Designing a minibinder against a Nocardioides inositol monophosphatase family protein

The chemical problem at this site is how to bind a surface made largely of loops, where charged side chains lie beside glycines with exposed backbone. Polar groups give up water when they are buried, so a binder must offer them suitable partners. The target is an inositol monophosphatase family protein from Nocardioides, and the binder has 81 residues. All structures and outcomes here come from computed predictions, not from measurements.

Target sequence: MLSEEASDDRVRLEADRVWIIDPLDGTREFSEPPRDDWAVHVALWEKGAGEKGDLTVGAVAQPALGETFNTAMPSVVPPRTSARPRIAVSRSRPPAFVEALAAELDAELVPMGSAGVKVMSVVRDVADAYVHAGGQYEWDNAAPVAVARAAGLFCSRVDGSELVYNKDDVQLPDLIVCRPELADAIVDFVKRHGVG

Starting binder sequence: QKLTANEVFKKIKKVIEELGISLRDVLDLDVYPESSSDGSLYFYVYIEISKDANKDELEERIKEALKDLDIEIDVENEDEN

The two are predicted to dock like this:
Amino acid sequence: MLSEEASDDRVRLEADRVWIIDPLDGTREFSEPPRDDWAVHVALWEKGAGEKGDLTVGAVAQPALGETFNTAMPSVVPPRTSARPRIAVSRSRPPAFVEALAAELDAELVPMGSAGVKVMSVVRDVADAYVHAGGQYEWDNAAPVAVARAAGLFCSRVDGSELVYNKDDVQLPDLIVCRPELADAIVDFVKRHGVG
Amino acid sequence: QKLTANEVFKKIKKVIEELGISLRDVLDLDVYPESSSDGSLYFYVYIEISKDANKDELEERIKEALKDLDIEIDVENEDEN
């Protein structure tokens, strides 16, 4: 098991199946309800899936919203209704590469909360892309990525290579989650400009 | 050789652990390399934390841990609505 709330037991590197979990109830510092970005993440990684193992099952529950998402009943993301893409970002000052990407795509920036919320914003049709290069842990995005891929969304490293889970170093340096029609433009942008 | 954004991210996570701040209190953490107007590089660090966490203490600890690097840090408690 790989979890935010537990010490890393490295026996997982030899296991055929690993649960990657971000449980809500693992702390005593509850955020005040009704926070709508409050979620519980559960993903299953399997050694036999793909070349390097892969996520085969994912679920995201958002109790404040009364919503659950899972890979067994994939979400349907409707077609875009606007020509201007929406890029999910932190409430921070946007990084220079994200501002440049937004300018190239004629996109607007939509500020919001955690990494998981930003991935799920694309599933929920609140945003069209999320591009991050500031680092995350595997448990920050594994379940949302599994759910997003099941919904037909594009998920990759910023260079377009596949996301790899159950790694020795559990830090994921970067990711893209976006509508498929934006994937080539975003990956090409990063190849030309980098993210630093 | 300079530290990467990912190495800075790991240093910040270590400071958070040393302060005893629960990972549940860190709602968002971003580290980006940025350029000054004169072309020199620095890191922009953004941390969004729960409204009950001590942002001033976290900011001070991170600045001390990274004192040999050019960083700009924003630590903010989450918005209240």

Every replacement is in the binder, and each variant is compared with the parent sequence, the best design so far.

The first variant combines Leu27Glu, Glu34Trp, Tyr42Ser and Tyr44Arg. In the parent, Leu27 grazes target Ser114 and Glu34 grazes target Arg93 and Pro95. Tyr42 hydrogen-bonds to target Arg93, while Tyr44 rests against target Ser92 and Arg93. The variant's predicted hold is looser, and it has no reliable docked structure. Trading two tyrosines near an arginine for a short side chain and a positive charge may be costly, but no replacement is isolated.

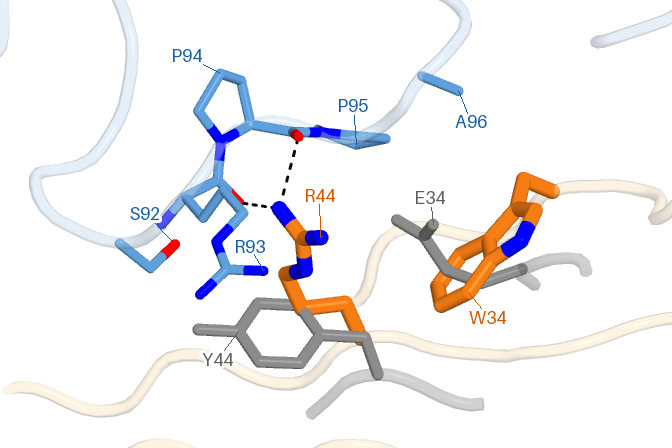
Tyr44Arg and Glu34Trp near target Ser92, Arg93 and Pro95, with old side chains gray, new ones orange and target residues blue. In every panel, a dashed line is a polar contact in that particular model; the text follows the consensus of the predictions, so the two can differ.

Leu27Ile alone changes the first-strand residue that skims target Ser114. It renders the binder far more potent in the prediction and enters the parent sequence. Ile27 packs against that serine. Further along, binder Val31 and Tyr32 gain hydrogen bonds to the backbone of target Gly134, and Tyr32 meets target Ala133. The replacement probably lets the whole strand sit better.

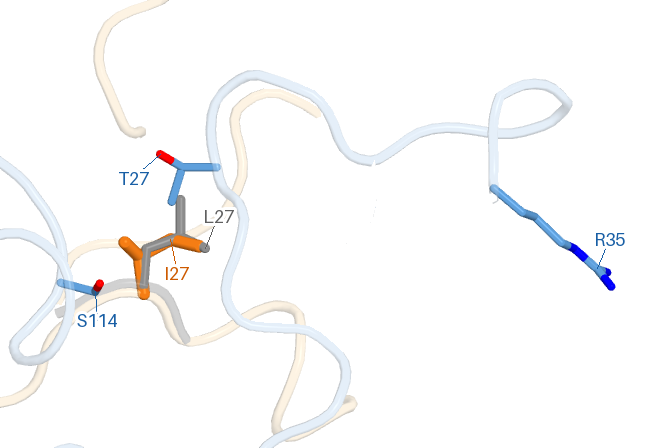
Leu27Ile with target Thr27, Arg35 and Ser114.

Ile27Asn puts a polar amide in place of the side chain lying against target Ser114. It has no clear effect on predicted binding, and Ile27 stays. Asn27 only brushes the serine, and a few contacts elsewhere lapse. The earlier gain may therefore owe more to removing an awkward leucine than to hydrophobic packing.

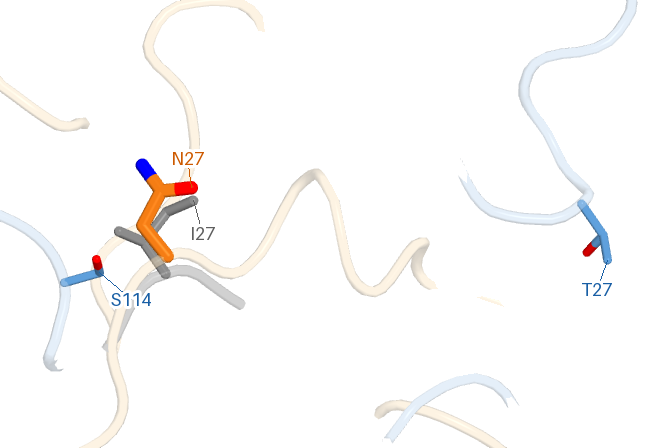
Ile27Asn with target Thr27 and Ser114.

Leu29Phe enlarges a first-strand residue in faint contact with target Gly134 and Gly135. The complex is likely looser than with the parent. The ring makes no closer contact, and binder Tyr32 loses its packing on target Phe97 and its hydrogen bond to target Gly134, suggesting that the strand shifts.

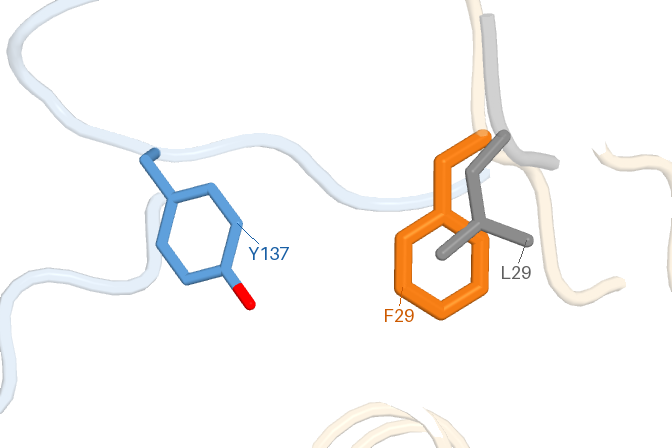
Leu29Phe near target Tyr137.

Leu29Ile keeps the size of that same leucine but moves its branch. The modelled grip loosens. Ile29 has no lasting target contact, and binder Phe9 loses touch with target Gly134. Both results suggest that leucine's shape helps position its neighbors, so it stays.

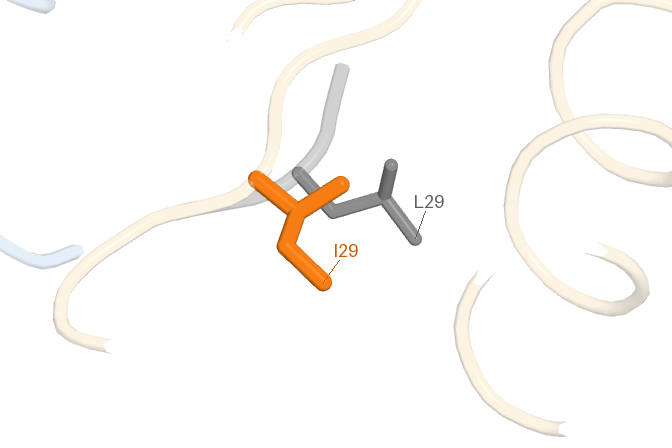
Leu29Ile, with no target residue close enough to be drawn.

Val31Ala trims the first-strand residue whose backbone hydrogen-bonds to that of target Gly134. Predicted binding strength is far lower than for the parent, and no dependable pose emerges. Alanine has the same backbone groups, so valine's bulk and preference for strands probably hold them in place.

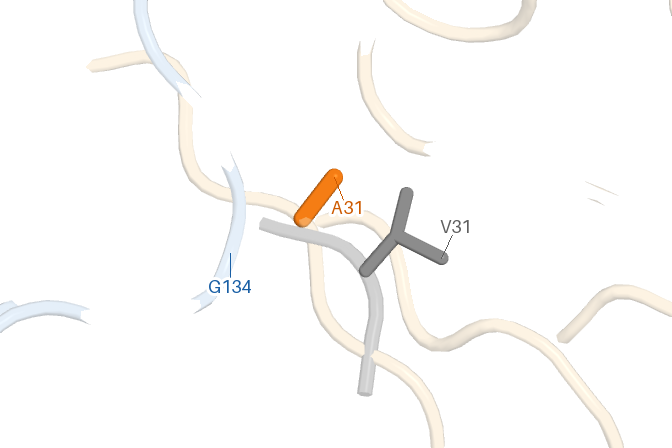
Val31Ala beside target Gly134.

Another variant carries Asn6Val, Phe9Tyr, Tyr44Phe and Tyr46Phe. On the first helix, Asn6 touches target Gln171 and Pro173, and Phe9 covers target Gly134 through Tyr137. On the second strand, Tyr44 contacts target Ser92 and Arg93, and Tyr46 target Arg91 and Ser92. The computed hold is much looser. Val6 meets target Gly135 and Gln171, while Tyr9 hydrogen-bonds to target Asp140 but retains only Tyr137 as a packing partner. Both new phenylalanines preserve the old contacts. Helix repositioning may contribute, though no single replacement can be blamed.

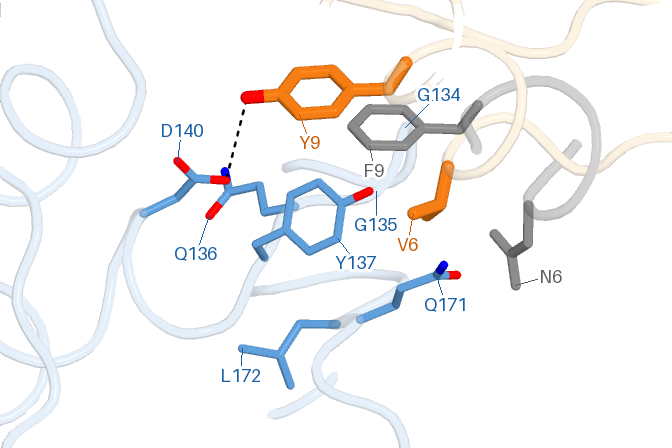
Phe9Tyr and Asn6Val near target Gly134 through Tyr137, Asp140 and Gln171.

Asp30Glu lengthens a first-strand acid that hydrogen-bonds to target Ser90. It leaves the binder less potent in the model. Glu30 keeps the bond and reaches target His132, but binder Tyr32 parts from target Phe97. Accommodating the extra methylene may disturb nearby packing.

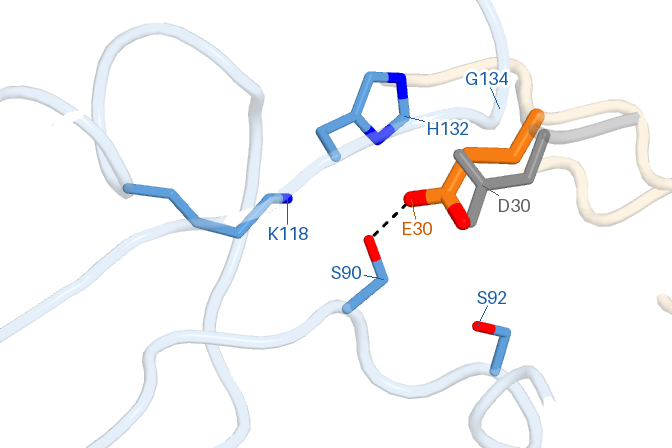
Asp30Glu among target Ser90, Lys118 and His132.

Glu48Met removes the charge from a second-strand residue that forms a salt bridge with target Arg91. It weakens predicted binding. Methionine lies against the arginine, but that contact apparently cannot make up for the lost ion pair.

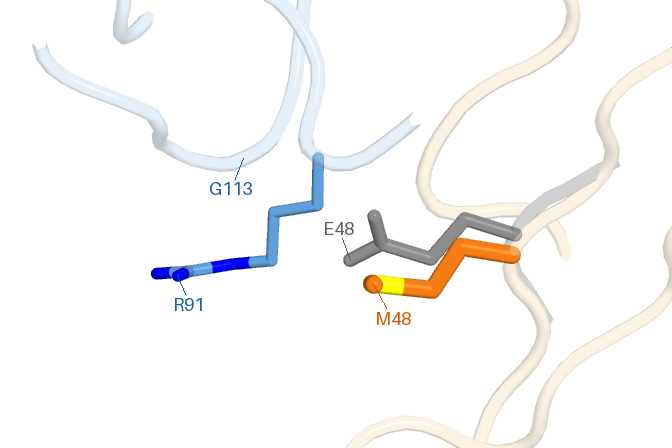
Glu48Met near target Arg91 and Gly113.

Phe9Tyr, now alone, adds a hydroxyl to the ring covering target Gly134 through Tyr137. The complex is likely tighter, and Tyr9 joins the parent sequence. It packs on target Gly135, Gln136 and Tyr137, while binder Lys10 loses a salt bridge to target Asp169. No new hydrogen bond appears, so the contacts do not explain the gain. A favorable replacement can evidently be hidden within an unfavorable combination.

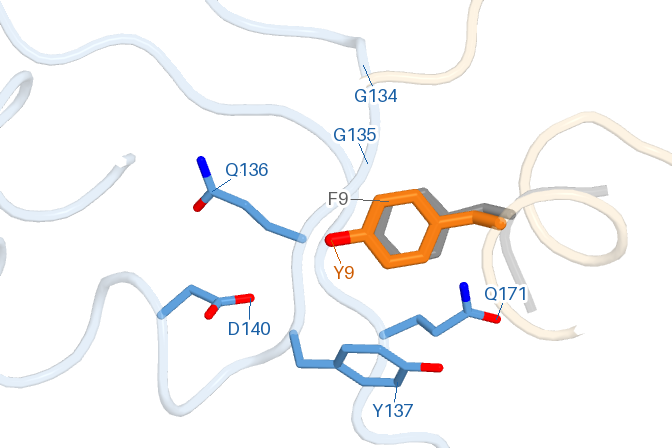
Phe9Tyr near target Gly135, Gln136, Tyr137 and Asp140.

Asp52Glu extends a loop residue with no persistent target contact. The predicted grip neither tightens nor loosens, and the parent is retained. Glu52 also finds no steady partner, which probably explains the indifference.

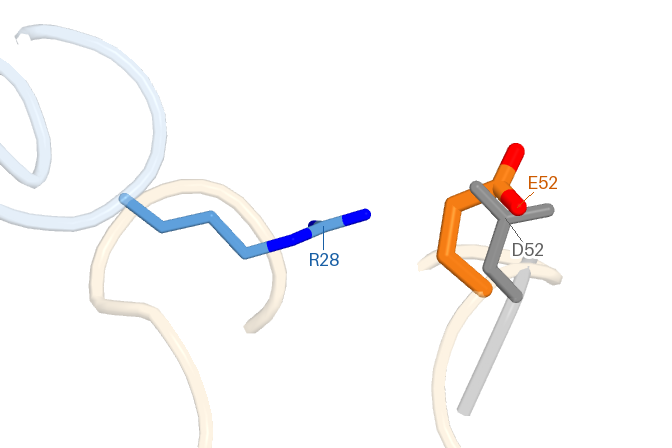
Asp52Glu near target Arg28.

Leu23Asn, Ile27Glu, Asp28Glu and Tyr46Pro come together. Leu23 touches target Glu4, and Ile27 target Gly113 and Ser114. Asp28 hydrogen-bonds to target Ser90 and pairs with target Lys118, while Tyr46 lies on target Arg91 and Ser92. Binding strength seems lower in the prediction. Asn23 hydrogen-bonds to target Glu5, Glu27 bonds to the target Ser114 backbone, and Glu28 keeps both partners. However, Pro46 touches only target Ser92, and binder Asp30 and Tyr32 lose their hydrogen bonds. Proline, lacking a backbone NH, may distort the sheet, although its effect is not isolated.

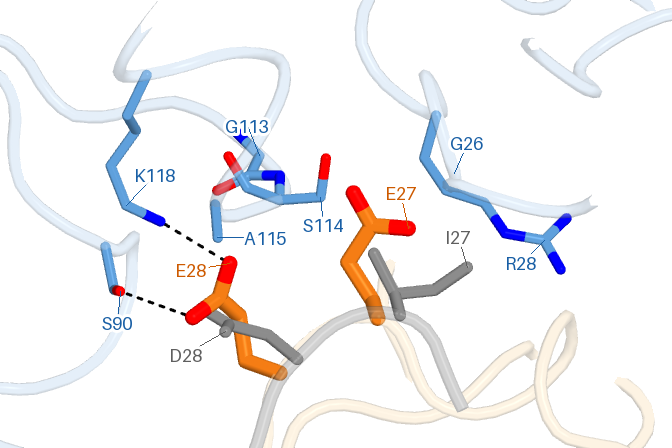
Asp28Glu and Ile27Glu near target Ser90, Ser114 and Lys118.

The next variant combines Leu23His, Arg24Tyr, Tyr46Phe and Ser50Lys. Loop residues Leu23 and Arg24 respectively touch target Glu4 and form a salt bridge with target Glu5. Tyr46 contacts target Arg91 and Ser92, and Ser50 grazes target Arg28. The predicted hold is firmer, and all four replacements enter the parent sequence. His23 hydrogen-bonds to both target glutamates. Tyr24 packs on target Asp25 and Arg35 and bonds to the target Trp38 backbone. Phe46 adds contact with target Ser90, and Lys50 pairs with target Asp37 despite the nearby positive charge of target Arg35. Better matching of this acidic region plausibly helps, but the credit belongs to the set.

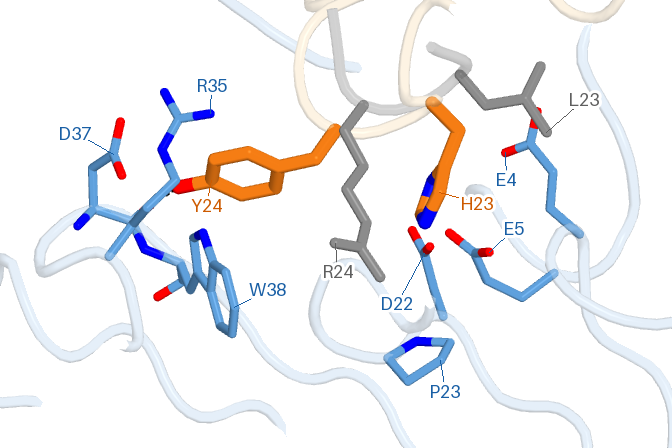
Arg24Tyr and Leu23His near target Glu4, Glu5, Arg35 and Trp38.

Asn6Pro, Glu7Gln, Pro33Leu and Tyr44Phe form another variant. Asn6 contacts target Pro173 and Gln171, bonding to the latter through its backbone, and Tyr44 rests on target Ser92 and Arg93. Glu7 and Pro33 have no regular partners. The set renders the binder much less potent in the prediction. Pro6 keeps the bond and meets target Gly134 and Gly135, Gln7 and Leu33 make only glancing contacts, and Phe44 loses target Ser92. Binder Val31 also loses its backbone bond to target Gly134, a possible cause that cannot be traced to one replacement.

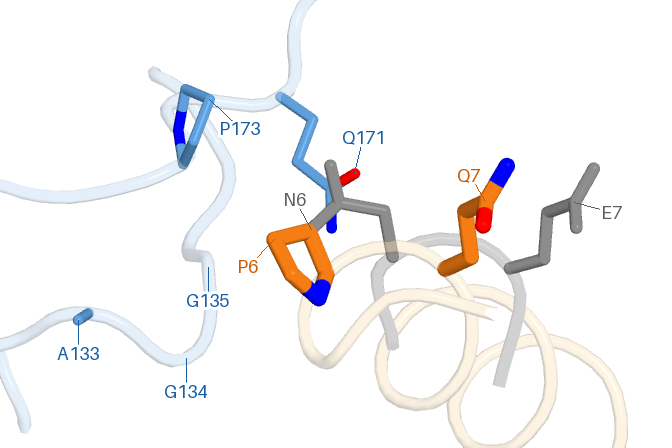
Asn6Pro and Glu7Gln near target Gly134, Gly135, Gln171 and Pro173.

Glu72Pro replaces a third-strand acid paired with target Arg93. It greatly weakens predicted binding, leaving no trustworthy pose. Proline both removes the charge and interrupts strand hydrogen bonding, and either could be responsible.

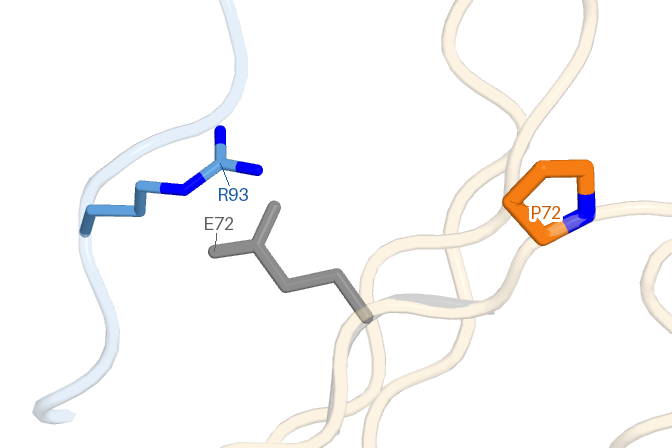
Glu72Pro beside target Arg93, with the variant laid onto the earlier design's pose.

Lys13Leu, Ser22Phe, Asp30Ser and Phe46His are made together. Lys13 forms a salt bridge with target Glu4, Ser22 and Asp30 hydrogen-bond to target Asp25 and Ser90 respectively, and Phe46 spans target Ser90 through Ser92. The complex is likely far looser. Leu13 touches target Tyr137, Phe22 has no steady partner, Ser30 touches target Gly134, and His46 contacts only target Ser92, with a hydrogen bond. Binder His23 also leaves target Glu5. The combined loss of polar pairings probably outweighs the new contacts.

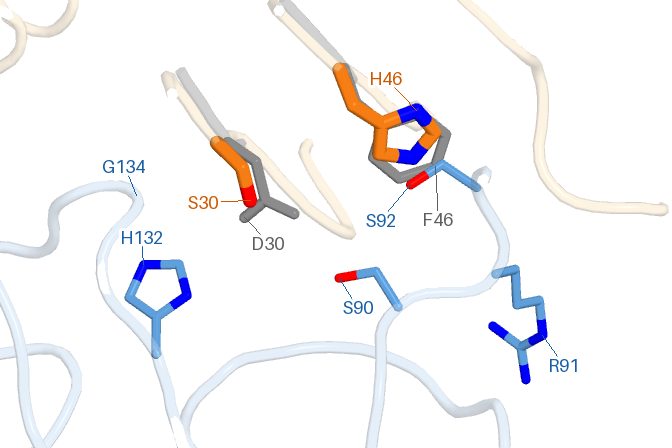
Phe46His and Asp30Ser near target Ser90, Arg91, Ser92 and Gly134.

The best design overall carries Phe9Tyr, Leu23His, Arg24Tyr, Leu27Ile, Tyr46Phe and Ser50Lys. It is predicted to bind far better than the starting design, with a confidently modelled interface.

Final binder sequence: QKLTANEVYKKIKKVIEELGISHYDVIDLDVYPESSSDGSLYFYVFIEIKKDANKDELEERIKEALKDLDIEIDVENEDEN

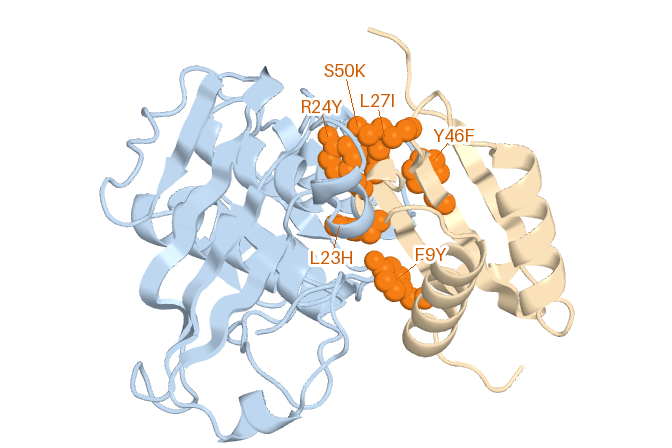
The whole final complex, with the target pale blue, the binder pale orange and side chains that differ from the start as orange spheres.

For this target, the predictions favor a well-seated first strand: isoleucine or asparagine at binder position 27, leucine at 29, and Val31 and Tyr32 against target Gly134. They favor tyrosine at binder position 9 over the adjoining glycine loop. The best design answers target Ser90 and Lys118 with short acids at 28 and 30, and the two target arginines, Arg91 and Arg93, with glutamates at 34, 48 and 72 and aromatic rings at 42, 44 and 46. Binder His23, Tyr24 and Lys50 suit the acidic loops, though they are supported only as a group with Phe46. The predictions argue against shrinking binder Val31, reshaping Leu29, lengthening Asp30, neutralizing Glu48 or introducing proline into the second or third strand.